The nanobody covered a patch of the head tail joining protein made of a few strand segments and the loops beside them, including the C-terminal tail. All structures and binding outcomes described here were computed, and none came from an assay.

Target sequence: MEKSQFDRYTDGVVKICELKEKKSEFGARISATTKNDLDVIYKLNYQKMSKRVEDIEFAKSESFELTQKIKVRKVKGIKTNNVVLIDGKMHSIKHIDDDGNKNLYLYLQGERELG

Starting nanobody: EVQLVESGGGLVQPGGSLRLSCAASGFTFSWYDMSWVRQAPGKGLEWVSYISWFGNTKNYADSVKGRFTISRDNSKNTLYLQMNSLRAEDTASYYCARLGGPYDPKTVWGQGTLVTVSS

The predicted pose of the binder on its target:
């Protein structure tokens, strides 16, 4: 069976984005408030991963709340300052784990609406 | 009530350092991006630095790059600005700002803390 021979990313599509350069009326750089504030650099199929005991212990030691752990195919150029969109909601990347093979594991924190 | 309270300002000699703090209350701090904005005497507002809701993105005005460092501690609801190698032109009132988002589009401002860089 193809499933048993290959990793599958069956839980949907995630968008990996960069913030567009955007300034307020004071010349301040401002955060994304809509999807138009973001440049999509990847659209990737993903698999939602169960949090293992090691993941929970990592989150505690780093004093952050791990909201999701996702697996995507390995691509270059994903950085922790990228924005992750899942179902139109913004997530922050705390950590990126490269398994040395075909996969990246993204450890996500935070979840807020994107208008 | 949403509040931002800055502290840590004062008089410092050129080349010196100060650390500003901004204590946040009355809202979920980790949902919001934050900025520092300053206003020199008799001048308009000048953006200084930006930090994203979890600190993954930080940006600085060219005038302060390499000298100032923005940071935040979401567990303490506090925003920081470390200011090193201070210059006379850094003299200003420094304001903490909670940037608008999809839930609340308006920027919320603190009352400011005065930094004076003088011999």
């Amino acid at each position: 069976m193809e499933k048993s021979q290959f990793d599958r990313y069956t839980d949907g599509v995630v968008k990996i984005c960069e913030l567009k350069e955007k300034k307020s009326e004071f010349g301040a750089r401002i955060s994304a408030t809509t999807k138009n504030d973001l440049d999509v650099i990847y659209k990737l199929n993903y698999q939602k991963m169960s949090k293992r005991v090691e993941d929970i212990e990592f989150a505690k030691s780093e004093s952050f709340e791990l909201t999701q752990k996702i697996k995507v195919r390995k691509v270059k150029g994903i950085k922790t300052n990228n924005v992750v969109l899942i179902d139109g909601k913004m997530h922050s990347i705390k950590h990126i784990d490269d398994d040395g093979n075909k996969n990246l594991y993204l450890y996500l924190q935070g979840e807020r609406e994107l208008g | 009530e949403v509040q931002l309270v800055e502290s840590g300002g004062g008089l410092v000699q050129p080349g010196g350092s100060l650390r500003l703090s901004c204590a946040a209350s009355g809202f979920t701090f980790s949902w919001y991006d934050m900025s520092w904005v300053r206003q020199a005497p008799g001048k308009g507002l000048e953006w200084v630095s930006y930090i994203s809701w979890f600190g993954n993105t930080k940006n600085y005005a060219d005038s302060v790059k390499g000298r100032f460092t923005i940071s935040r501690d979401n567990s303490k609801n506090t925003l920081y600005l470390q200011m090193n190698s201070l210059r006379a032109e850094d003299t200003a009132s420094y304001y903490c700002a909670r940037l608008g988002g999809p839930y609340d589009p308006k920027t919320v401002w603190g009352q400011g803390t005065l930094v004076t860089v003088s011999s």

Residues are numbered sequentially along each chain, not by an antibody scheme. At the start, the binder's CDR2 lay across the target strand around Ser92, CDR3 met the tail at target Glu113, and CDR1 and the framework touched the target loop from Phe26 to Ser31. Each mutant was compared with its parent, the best design so far.

## Mutant 1: D33R

Honestly, the D33R mutant looked like a large step backward in predicted binding. Asp33 in CDR1 had hydrogen-bonded to target Ser31, and with arginine the binder could not be placed reliably. A long, positive side chain probably suited neither that bond nor the nearby target Arg112.

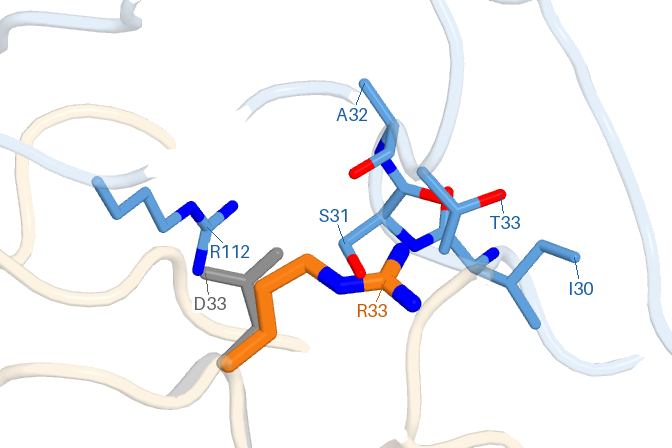
D33R laid onto the parent's pose, with the old side chain gray, the new one orange and target residues, including Ser31 and Arg112, blue. Dashes in these pictures mark polar contacts in a single prediction; the text counts only contacts that most of the models share.

## Mutant 2: T57K

From what the model said, T57K likely diminished binding severely. Thr57 in CDR2 had only grazed target Asn81, yet lysine left no dependable binding mode. With so little contact to lose, the added length or charge was the likelier cause.

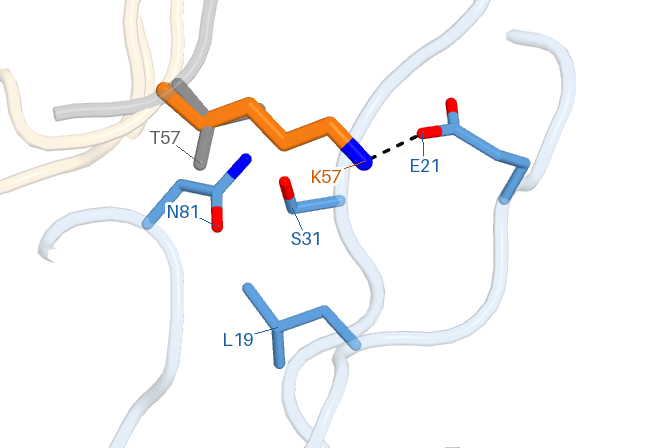
T57K beside target Leu19, Glu21, Ser31 and Asn81.

## Mutant 3: W53Q

Per the model, W53Q probably impaired recognition of the target badly. Trp53 in CDR2 had rested against two target segments, Met90 to Ser92 and Gly110 to Arg112. The glutamine mutant had no convincing placement, presumably because a small polar amide could not replace the broad ring.

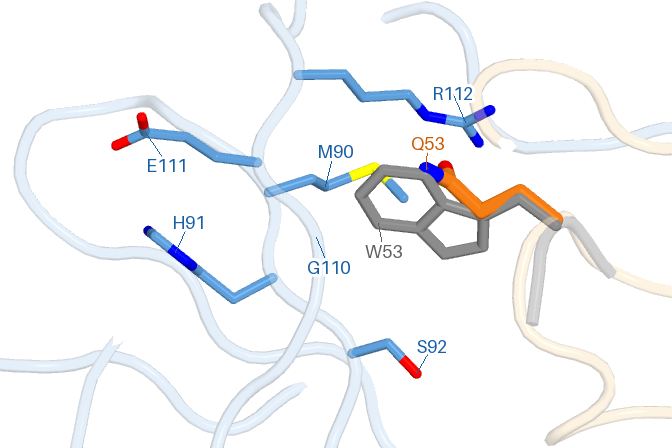
W53Q laid onto the parent's pose, with target Met90 to Ser92 and Gly110 to Arg112.

## Mutant 4: D33N

D33N on the binder: predicted binding went far down against the parent. Asparagine has nearly the shape of aspartate and could in principle still bond to target Ser31, but the modelled complex became uncertain. That suggested the negative charge mattered.

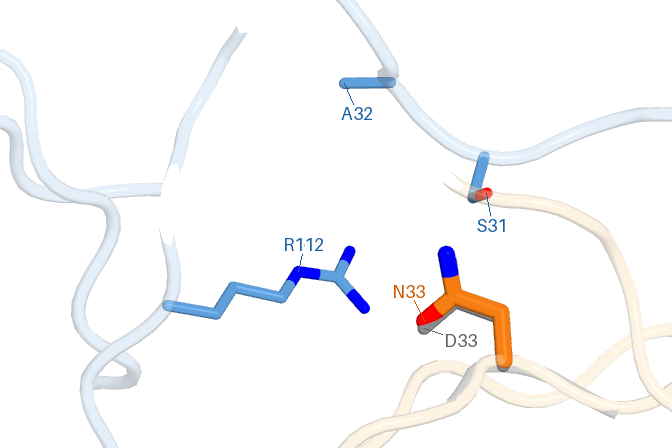
D33N laid onto the parent's pose, with target Ser31, Ala32 and Arg112.

## Mutant 5: Y50W

Introducing Y50W into the binder kept its predicted affinity about level. Tyr50 in CDR2 had leaned on target Ile30, whereas tryptophan leaned on Arg29. Binder Asn56 lost touch with target Asn81, as did binder Pro102 with target Glu113. The larger ring seemed merely to trade contacts and was not kept.

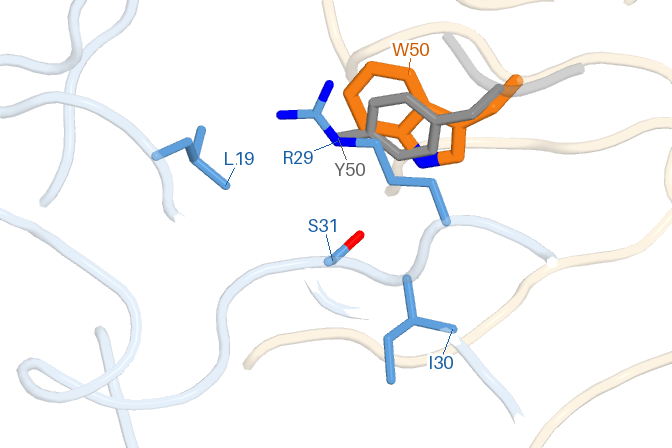
Y50W with target Leu19 and Arg29 to Ser31.

## Mutant 6: W53R

The CDR2 edit W53R sharply weakened predicted binding to the target. The tryptophan's packing around target Met90 and Arg112 gave way to an unreliable pose. Arginine is large too, but its flexibility and charge probably made it a poor substitute.

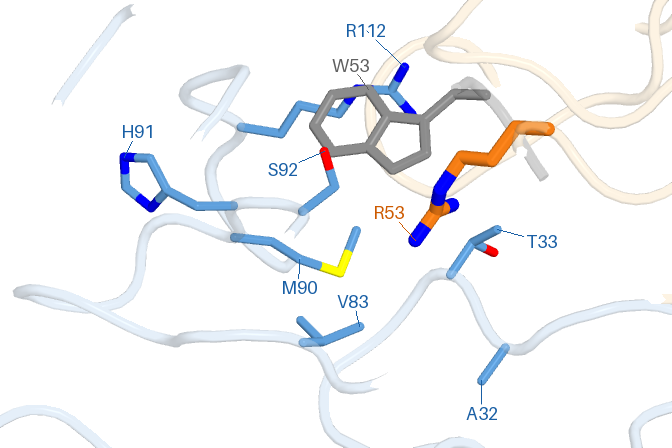
W53R among target residues including Met90, His91, Ser92 and Arg112.

## Mutant 7: Y50N

Honestly, the Y50N mutant looked like a wash in the prediction. In place of tyrosine's contact with target Ile30, asparagine touched Ala28 and hydrogen-bonded to the backbone of Arg29. Binder Tyr103 lost its bond to the backbone of target Glu113, perhaps offsetting that gain. The parent kept Tyr50.

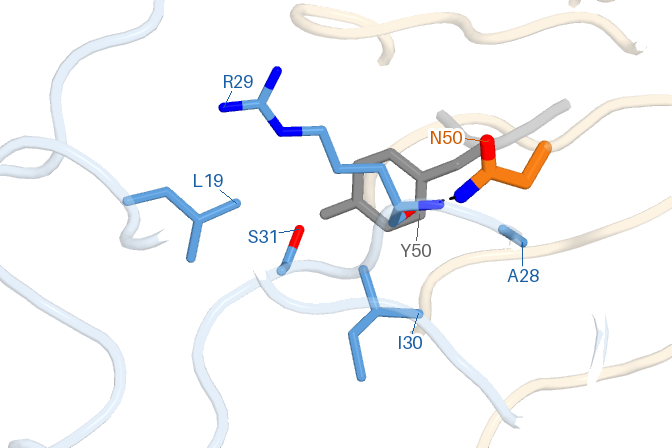
Y50N with target Leu19 and Ala28 to Ser31.

## Mutant 8: P102K

From what the model said, P102K likely reduced binding a great deal. Pro102 in CDR3 had sat against target Glu113. Although lysine might seem a natural partner for that glutamate, no trustworthy complex emerged, and the contacts did not reveal why.

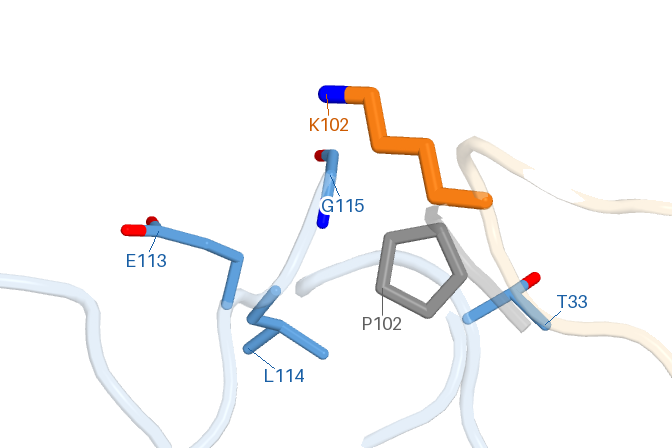
P102K laid onto the parent's pose, with target Thr33 and Glu113 to Gly115.

## Mutant 9: W31N

Per the model, W31N probably enhanced recognition of the target. This CDR1 position bonded to target Arg112 through its own backbone both before and after the edit. Elsewhere, binder Asn59 gained a hydrogen bond to target Arg29, while binder Tyr103 lost its bond to the backbone of target Glu113. The bulky ring was apparently dispensable, though this exchange did not clearly explain the gain. The mutant became the parent.

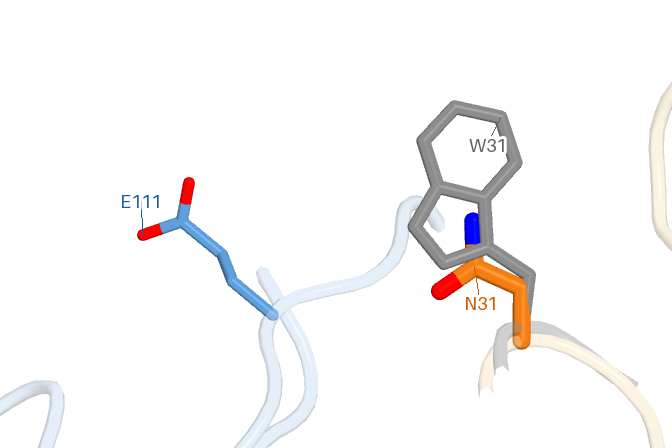
W31N near target Glu111.

## Mutant 10: T57N

T57N on the binder: computed binding went up against the parent. Where threonine had only brushed target Asn81, asparagine hydrogen-bonded to that residue's backbone and packed against target Leu19. Its amide reaches farther than threonine's hydroxyl, which plausibly closed the gap. The edit was carried forward with W31N.

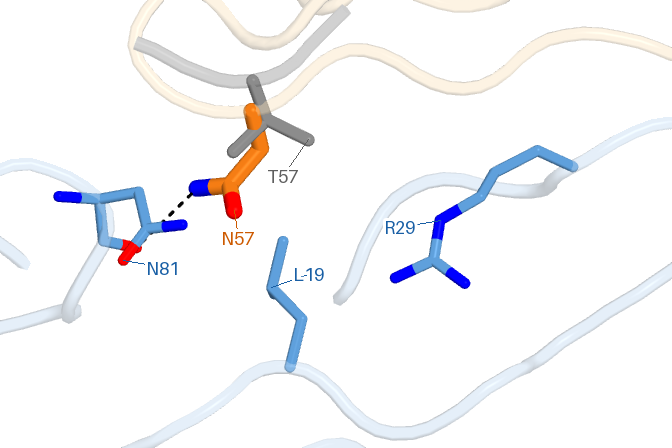
T57N with target Leu19, Arg29 and Asn81.

## Mutant 11: F54M

Introducing F54M into the binder greatly lowered its expected affinity. Phe54 in CDR2 had covered target Ser92, Gln109 and Gly110, and with methionine the binding mode was no longer well defined. Hydrophobicity alone seemed insufficient where a flat, rigid ring had lain over serine and glycine.

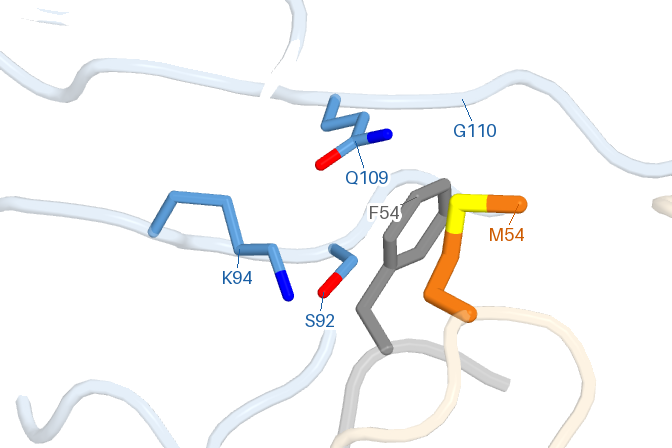
F54M with target Ser92, Lys94, Gln109 and Gly110.

## Mutant 12: N59F

The CDR2 edit N59F strengthened predicted binding to the target. Phenylalanine gave up asparagine's hydrogen bond to target Arg29 but still lay against that residue, and aromatic rings often pair well with arginine. New contacts also formed between binder Leu45 and target Phe26, and between binder Pro102 and target Gly115, so the benefit may have been spread out. N59F joined the parent.

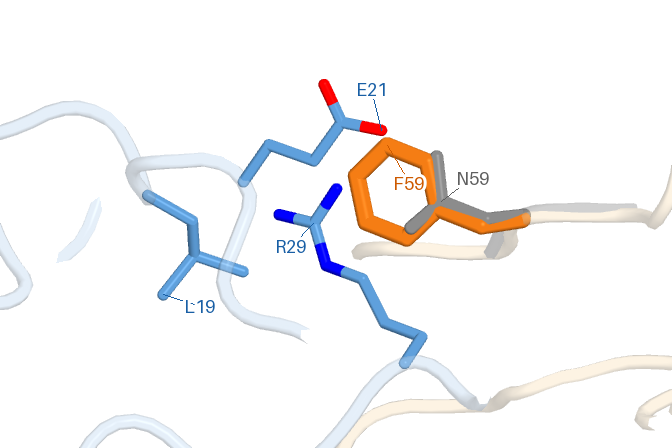
N59F with target Leu19, Glu21 and Arg29.

## Mutant 13: N57V

Honestly, the N57V mutant looked like a major setback in modelled binding. Valine still touched target Leu19 and Asn81 but could not make asparagine's hydrogen bond to the Asn81 backbone. Neighbouring Asn56 lost its contact with target Thr80 and its bond to the backbone of target Ile93, and binder Pro102 left target Gly115. The amide had probably helped hold CDR2 in place.

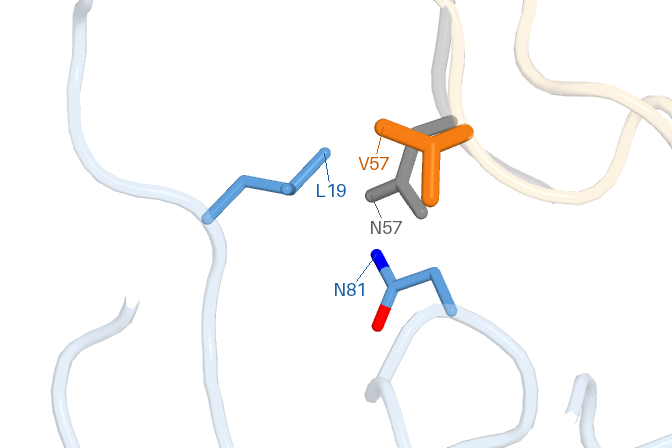
N57V with target Leu19 and Asn81.

## Mutant 14: P102L

From what the model said, P102L likely had little effect on binding. In this parent, proline touched target Thr33, Leu114 and Gly115. Leucine exchanged Thr33 for Glu113, and binder Tyr103 gained a hydrogen bond to that glutamate. Proline's ring thus seemed unnecessary, which pointed to charge or length as lysine's earlier problem. The edit was not kept.

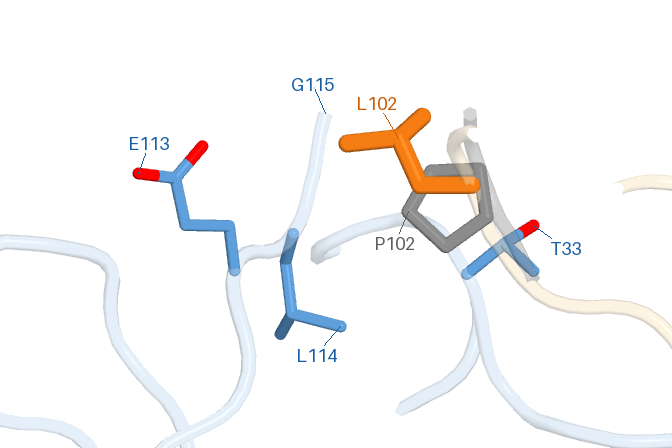
P102L with target Thr33 and Glu113 to Gly115.

## Mutant 15: D33N on the later parent

Per the model, D33N probably impaired recognition severely here too. Asp33 by now had a salt bridge to target Arg112 as well as its bond to Ser31, whereas asparagine merely skimmed target Thr33. The binder shifted: its Tyr50 left target Arg29, and its Asn56 lost both the contact with target Thr80 and the bond to Ser92. This supported the idea that the charge anchored the pose.

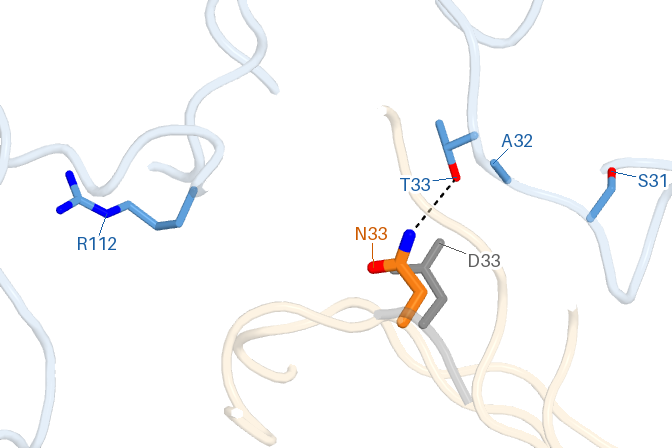
D33N with target Ser31 to Thr33 and Arg112.

## Mutant 16: N57S

N57S on the binder: predicted binding fell against the parent. Serine scarcely reached target Leu19 and Asn81, and the bond to the Asn81 backbone was gone. It was polar but apparently too short, and Asn57 stayed.

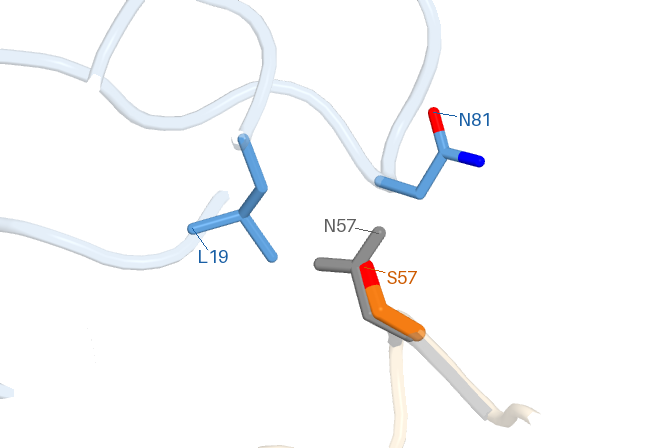
N57S with target Leu19 and Asn81.

## What the predictions favored

The best design was mutant 12, which carried W31N, T57N and N59F. It was predicted to bind far better than the start, with a confidently modelled interface.

Final nanobody: EVQLVESGGGLVQPGGSLRLSCAASGFTFSNYDMSWVRQAPGKGLEWVSYISWFGNNKFYADSVKGRFTISRDNSKNTLYLQMNSLRAEDTASYYCARLGGPYDPKTVWGQGTLVTVSS

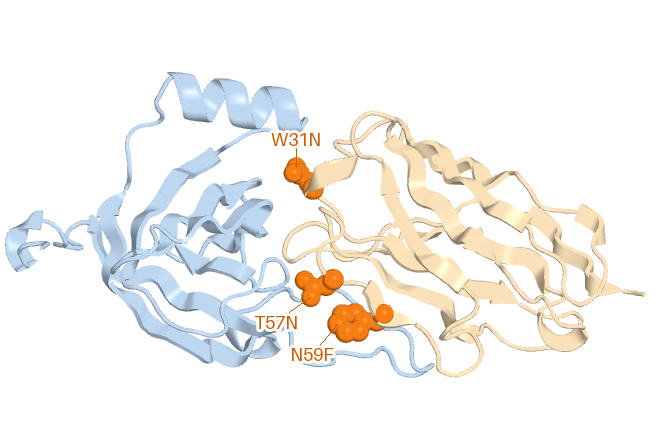
The final complex, with the target pale blue, the binder pale orange and the side chains changed by W31N, T57N and N59F as orange spheres.

The predictions favored an aromatic core in CDR2, with Trp53 and Phe54 over the target surface around Ser92 and Gly110, and a negative Asp33 facing target Ser31 and Arg112. Binder position 57 did best with asparagine, which reached the backbone of target Asn81. Phenylalanine was preferred to asparagine at 59, against target Arg29, and asparagine to tryptophan at 31. Binder Asn56 and the framework residues on target Phe26 and Ala28 also made contacts but were never edited.

Binder position 50 tolerated tyrosine, tryptophan or asparagine, and 102 accepted nonpolar proline or leucine. The predictions argued against removing the charge at 33, replacing the rings at 53 or 54 with flexible side chains, putting a short residue at 57, or placing lysine at 57 or 102.